The surface this nanobody covers on its target, PHIKZ186, is mostly a face of beta strands, bordered by loops and a stretch of helix. Hydrophobic side chains lie there among small polar and acidic ones. Nothing here was measured: every structure and outcome is a computed prediction.

Target sequence: MSIETTKKFIETHNLNEKVSMSDAGVFEIPDGLFEEVVLQPAGVTAEQYAQVHEGAGQLAAAVSYVFAEKAAPYMKENESIAELGYSYNAGGATVSGIIDRSGALVTVVDTKYKSSAMTDVVESVASFFEDVNS

Starting nanobody: EVQLVESGGGLVQPGGSLRLSCAASGRTSDILLMGWFRQAPGQEREFVALISWSGRFTDYSDSAKGRFTISRDNAKNTVYLQMNSLKPEDTGVYFCAAATRKEKYLSYWGQGTQVTVSS

Numbering runs sequentially along each chain and follows no antibody scheme. The binder's three recognition loops, CDR1 to CDR3, all touch the target, as does some of its framework. Each mutant is built on and compared with the current lead, initially the starting nanobody.

Hypothetically, would Phe57His make this binder worse or better at binding the target? Far worse, by prediction. In CDR2, Phe57 rests against the target's Gly85, Tyr86 and Ile98. Histidine loses Tyr86, and the binder's Ser52 stops packing against target Glu83. A smaller, more polar ring probably covers this patch less well.

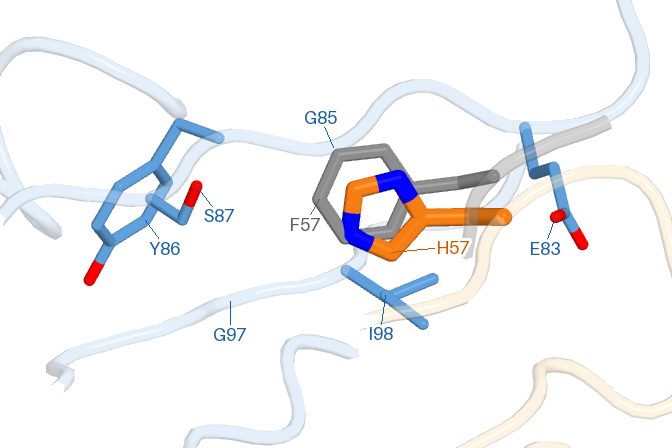
Phe57His near target Gly85, Tyr86 and Ile98, with the old side chain gray, the new one orange and target residues blue. In every panel, a dashed line is a polar contact in that particular model; the text counts only contacts that most of the models share.

After Leu32Gln/Phe57Tyr/Tyr105Trp, does the binder hold the target more or less avidly? Much less avidly, the prediction suggests. Beforehand, Leu32 in CDR1 meets target Asp100 and Ala104, Phe57 covers its strand patch, and Tyr105 in CDR3 grazes the target's helix. The mutant cannot be placed reliably, so its contacts are unknown and no single mutation takes the blame.

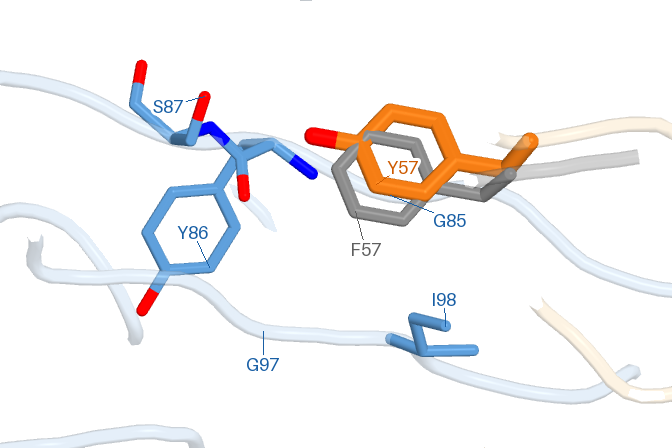
Phe57Tyr beside target Gly85, Tyr86 and Ile98.

Is there any binding benefit from Arg56Phe/Phe57Ile/Arg101Lys? None; it is a large predicted liability. In the current lead, Arg56 of CDR2 only skims the target around Ile81, while Arg101 of CDR3 forms a salt bridge with target Asp100. No dependable arrangement emerges for the mutant. Losing the binder's Phe57 ring is a plausible cause, though it is not isolated here.

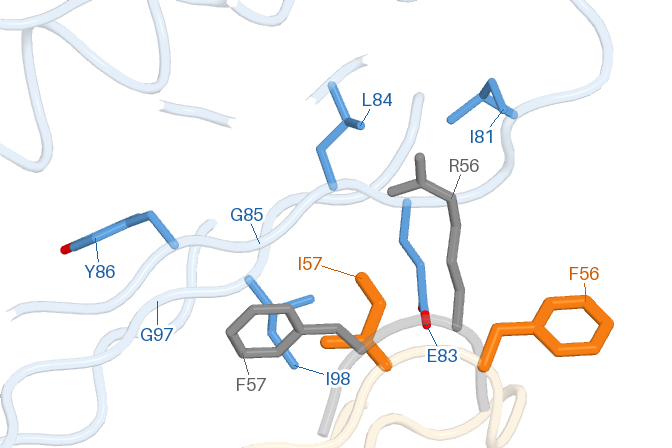
Phe57Ile and Arg56Phe near target Ile81, Glu83, Tyr86 and Ile98.

Up, down or flat: where does Ser54Phe/Arg56Trp/Lys104Thr take binding? Up, as modelled, and this becomes the current lead. In CDR2, Ser54 hydrogen-bonds to target Glu83; its replacement lies against Ala82 and Glu83, while Trp56 spreads along target Ser80 through Glu83. The backbone of binder residues 53 to 56 now hydrogen-bonds to Glu83.

In CDR3, Lys104 touches target Ala104 and Val122, whereas Thr104 touches Met118 and Val122 and forms a backbone-to-backbone hydrogen bond with Thr107. The closer fit of both loops seems to outweigh lost framework contacts, from Phe47 to target Val108 and from Asp62 to target Asn89, but the credit cannot be divided among the mutations.

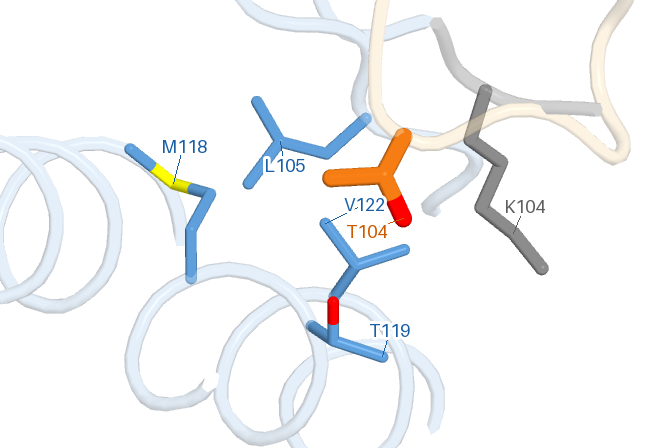
Lys104Thr near target Met118 and Val122, with the binders superimposed.

Is the Ala99Arg mutant a weaker or stronger partner for the target? Much weaker, it appears from the computation. Ala99 in CDR3 sits against target Val106, and with arginine no convincing complex is found. A long, charged side chain probably fits poorly where a methyl group meets a hydrophobic surface.

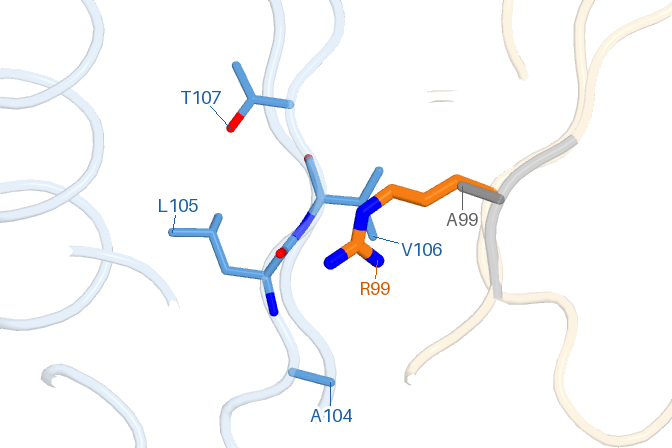
Ala99Arg near target Val106, with the binders superimposed.

Would Ser52Leu/Trp56Gly/Glu103Asn be expected to make binding worse or better? Far worse. In the current lead, Ser52 of CDR2 hydrogen-bonds to target Glu83 and touches Ile98, Trp56 covers the target's Ser80 to Glu83 stretch, and Glu103 of CDR3 makes little contact. The mutant's placement is uncertain. Losing the serine hydroxyl or the tryptophan ring could each be costly.

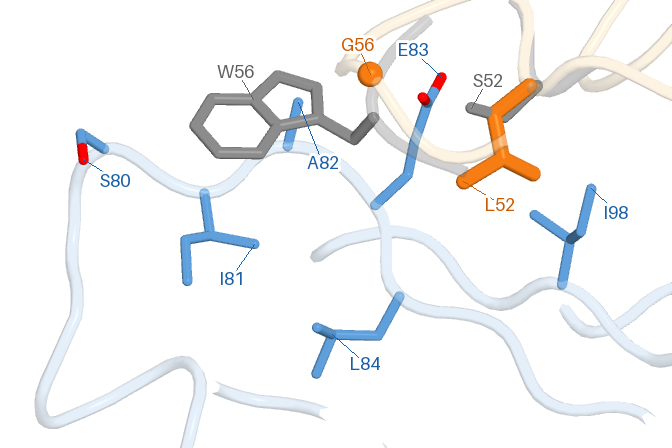
Trp56Gly and Ser52Leu near target Ile81, Glu83 and Ile98, with the binders superimposed.

After Ser52His/Arg101Asn/Tyr105Trp, is the target bound more or less avidly? Far less avidly, according to the model. The mutations replace the binder's small Ser52, its Arg101 that meets target Asp100 and Ala104, and its Tyr105. That tyrosine now nestles against target Val109, Lys114 and Met118 and hydrogen-bonds to the backbone of Ser115. With no trustworthy structure for the mutant, any of these changes could be responsible.

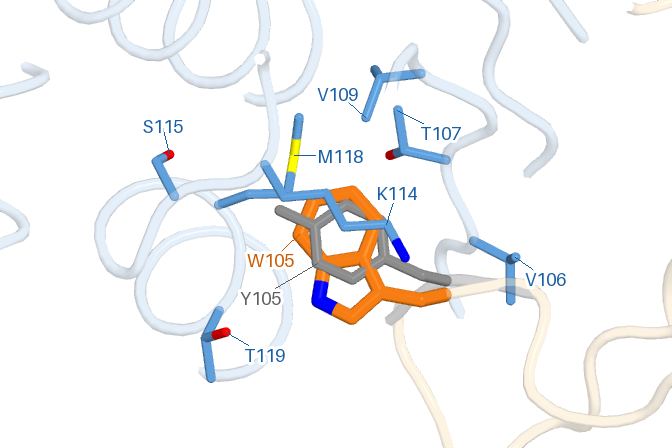
Tyr105Trp near target Val109, Lys114, Ser115 and Met118, with the binders superimposed.

Does Asp59Asn bring any binding benefit? No benefit and no harm are predicted, so the current lead stays. Asp59 in CDR2 hydrogen-bonds to target Ser96, and asparagine reaches Ser87 as well. Elsewhere, binder Thr104 loses target Met118 and binder Tyr105 loses target Val109. A negative charge seems unnecessary at position 59.

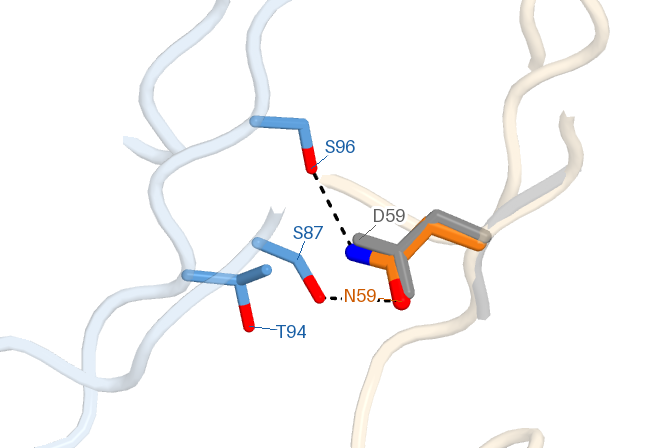
Asp59Asn beside target Ser87, Thr94 and Ser96.

Does binding go up, go down or stay flat with Phe54Tyr/Glu103Asp? Up, by prediction, and both mutations are carried forward. Tyr54 keeps the same contacts with target Ala82 and Glu83, and Asp103, like glutamate, only brushes target Leu105 and Val106, so the local contacts do not explain the gain. Farther away, binder Glu44 gains a salt bridge to target Lys112, and binder Tyr105 reaches target Thr107.

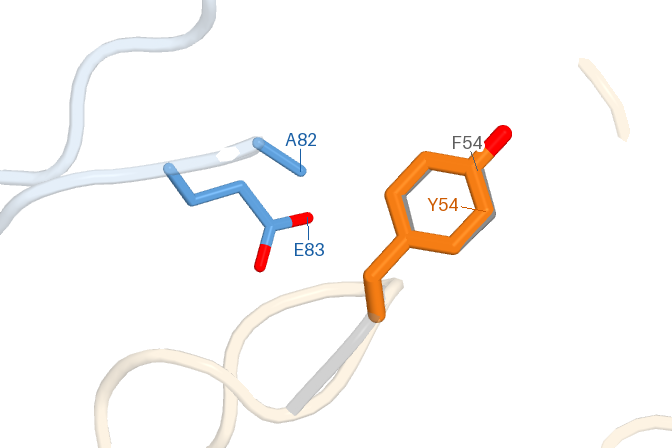
Phe54Tyr beside target Ala82 and Glu83.

Does Asp59Thr make a weaker or stronger partner for the target? Stronger, as computed, and it becomes the current lead. Asp59 at this stage hydrogen-bonds to target Ser87 and Ser96. Threonine keeps only the Ser87 bond but also packs against that residue, while binder Tyr105 loses target Thr107. Since asparagine made little difference, threonine's pairing of a hydroxyl with a methyl group may matter more than the removal of charge.

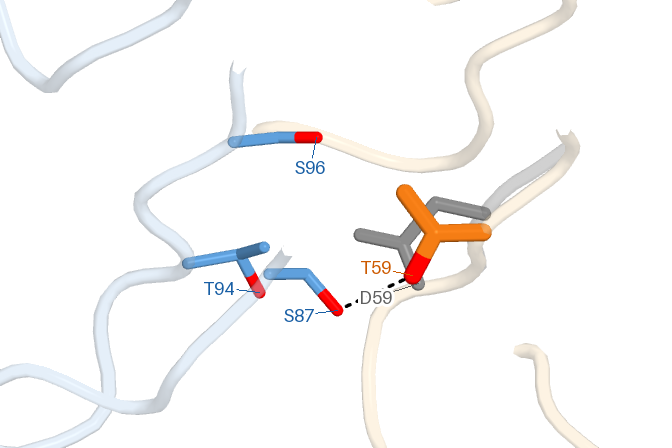
Asp59Thr beside target Ser87, Thr94 and Ser96.

Hypothetically, would Leu32Lys/Gly55Arg/Tyr105Lys leave the binder worse or better at binding? Far worse, the model indicates. In the current lead, Leu32 touches target Ile98, Asp100 and Val106, the Gly55 backbone bonds to target Glu83, and Tyr105 lies between the target's loop and helix. The mutant has no reliable bound position. Placing charges against partly hydrophobic surfaces may be the trouble.

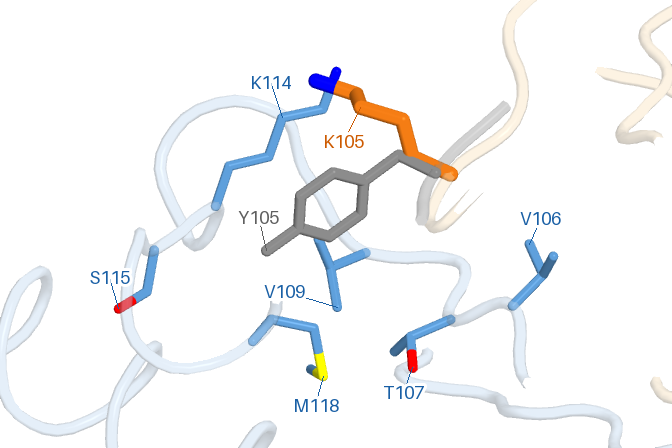
Tyr105Lys near target Val109, Lys114 and Met118, with the binders superimposed.

With Tyr105Arg alone, does the nanobody bind more or less avidly? Much less avidly, it seems from the prediction. Arginine keeps none of tyrosine's hold on target Val109, Lys114, Ser115 and Met118, and finds no lasting contact of its own. The backbone bond from binder Thr104 to target Thr107 also disappears, suggesting that the tyrosine helps seat CDR3.

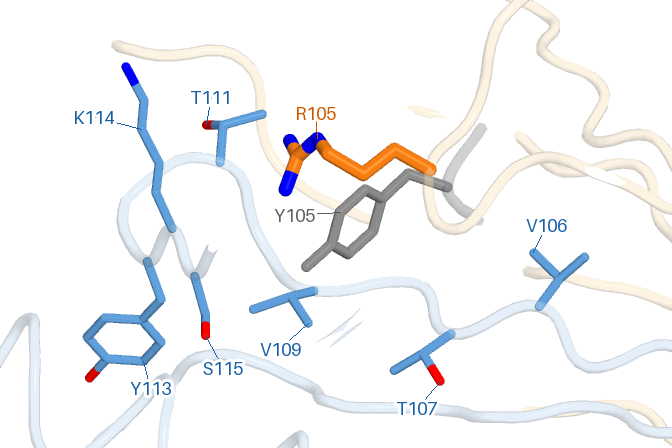
Tyr105Arg near target Thr107, Val109, Lys114 and Ser115.

Any binding benefit from Gly55Asn/Trp56Phe? None; the pair is a predicted liability. Asn55 keeps glycine's backbone bond to target Glu83 and adds bonds to the backbone of Ala82 and Glu83. Phe56, however, makes no stable contact where tryptophan spans target Ser80 to Glu83, and binder Tyr54 loses target Ala82. The added hydrogen bonds apparently fail to repay the lost packing.

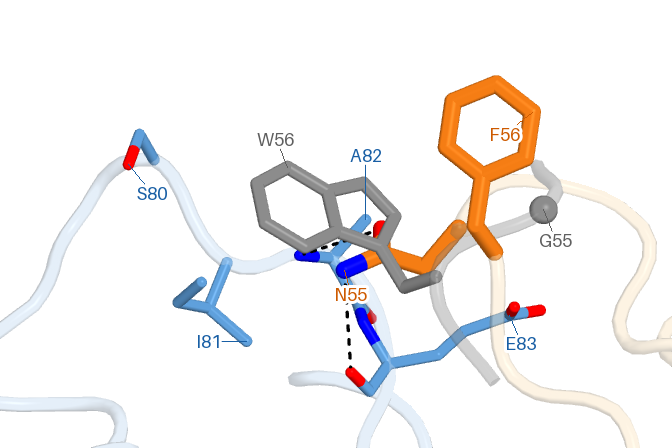
Trp56Phe and Gly55Asn beside target Ser80 through Glu83.

Up, down or flat: how does Asp103Leu affect binding? Sharply down, as modelled. Both side chains hardly reach target Leu105 and Val106, so direct contacts offer no explanation. Among shifts elsewhere, binder Leu32 trades target Ile98 for Ala104, and binder Leu50 loses target Val108. Aspartate may support the shape of CDR3, but that is conjecture.

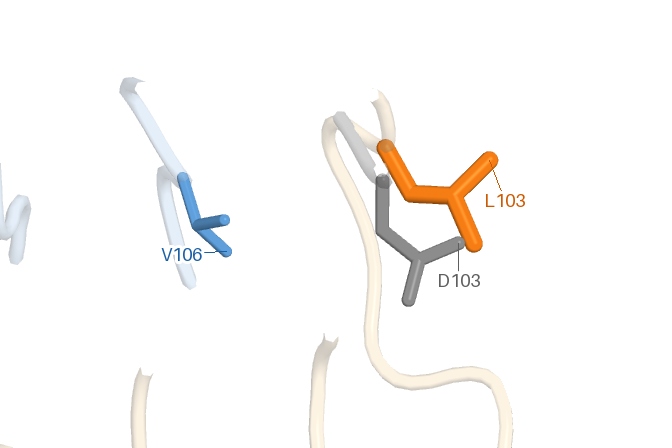
Asp103Leu near target Val106.

Is the Phe57Leu mutant a weaker or stronger partner? Much weaker, by prediction. Phenylalanine covers target Gly85, Tyr86 and Ile98, whereas leucine yields no credible complex. Hydrophobicity alone appears insufficient: a broad, flat ring may be needed to lie over the glycine, which has no side chain to meet it.

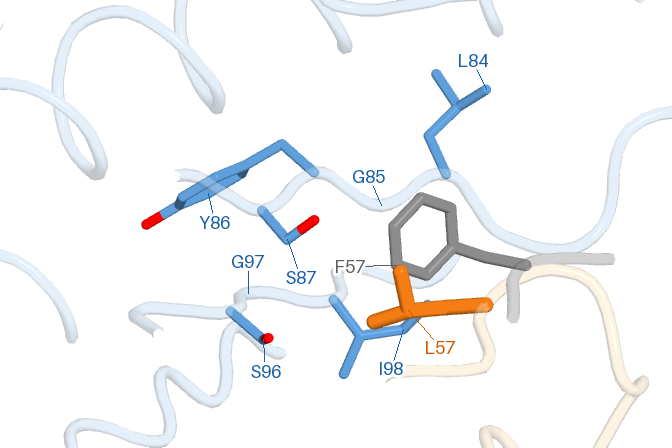
Phe57Leu beside target Gly85, Tyr86 and Ile98.

Would Leu32Phe/Gly55Leu/Arg101Ser be expected to worsen binding or improve it? Worsen it greatly. In the current lead, Leu32 fits against target Ile98, Asp100 and Val106, Gly55 bonds to target Glu83, and Arg101 leans on target Ala104. The mutant's contacts cannot be established. Extra bulk at binder positions 32 and 55 may interfere, though the shorter side chain at 101 could matter too.

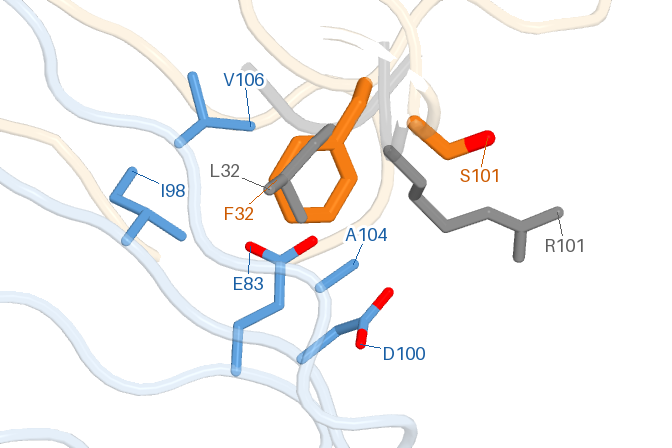
Leu32Phe and Arg101Ser near target Ile98, Asp100, Ala104 and Val106.

The best design overall carries Ser54Tyr/Arg56Trp/Asp59Thr/Glu103Asp/Lys104Thr. It is predicted to be far better than the starting nanobody, and its interface is modelled with confidence.

Final sequence: EVQLVESGGGLVQPGGSLRLSCAASGRTSDILLMGWFRQAPGQEREFVALISWYGWFTTYSDSAKGRFTISRDNAKNTVYLQMNSLKPEDTGVYFCAAATRKDTYLSYWGQGTQVTVSS

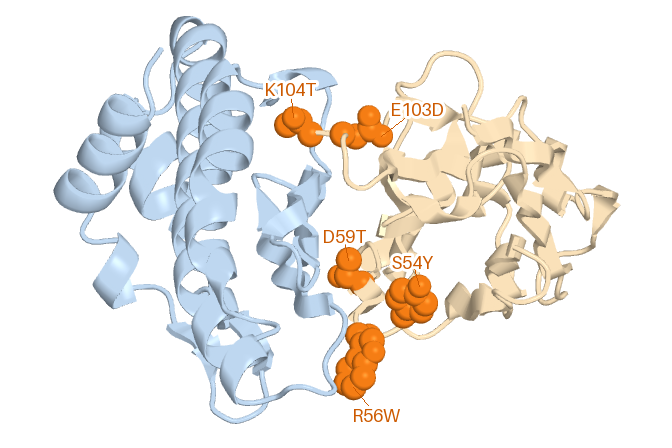
The whole final complex, with the target pale blue, the binder pale orange and the side chains that differ from the start as orange spheres.

What does this target want from a binder? The predictions favor an aromatic CDR2, with Phe57 over target Gly85, Tyr86 and Ile98, and Tyr54 and Trp56 along the target's Ser80 to Glu83 stretch. The binder's small Ser52 and Gly55 help surround target Glu83 with hydrogen bonds, while its Thr59 suits target Ser87. In CDR3, they favor a small Ala99 against target Val106, Thr104 pairing with the backbone of target Thr107, Tyr105 against target Val109, Lys114 and Met118, and Asp103 despite its scant contact. The support for binder positions 52, 54, 55, 56 and 104, and for keeping Leu32 and Arg101, comes only from combined mutations.

The clearest things to avoid, by prediction, are histidine or leucine at binder position 57, arginine at 99 or 105, and leucine at 103, each of which does large harm on its own.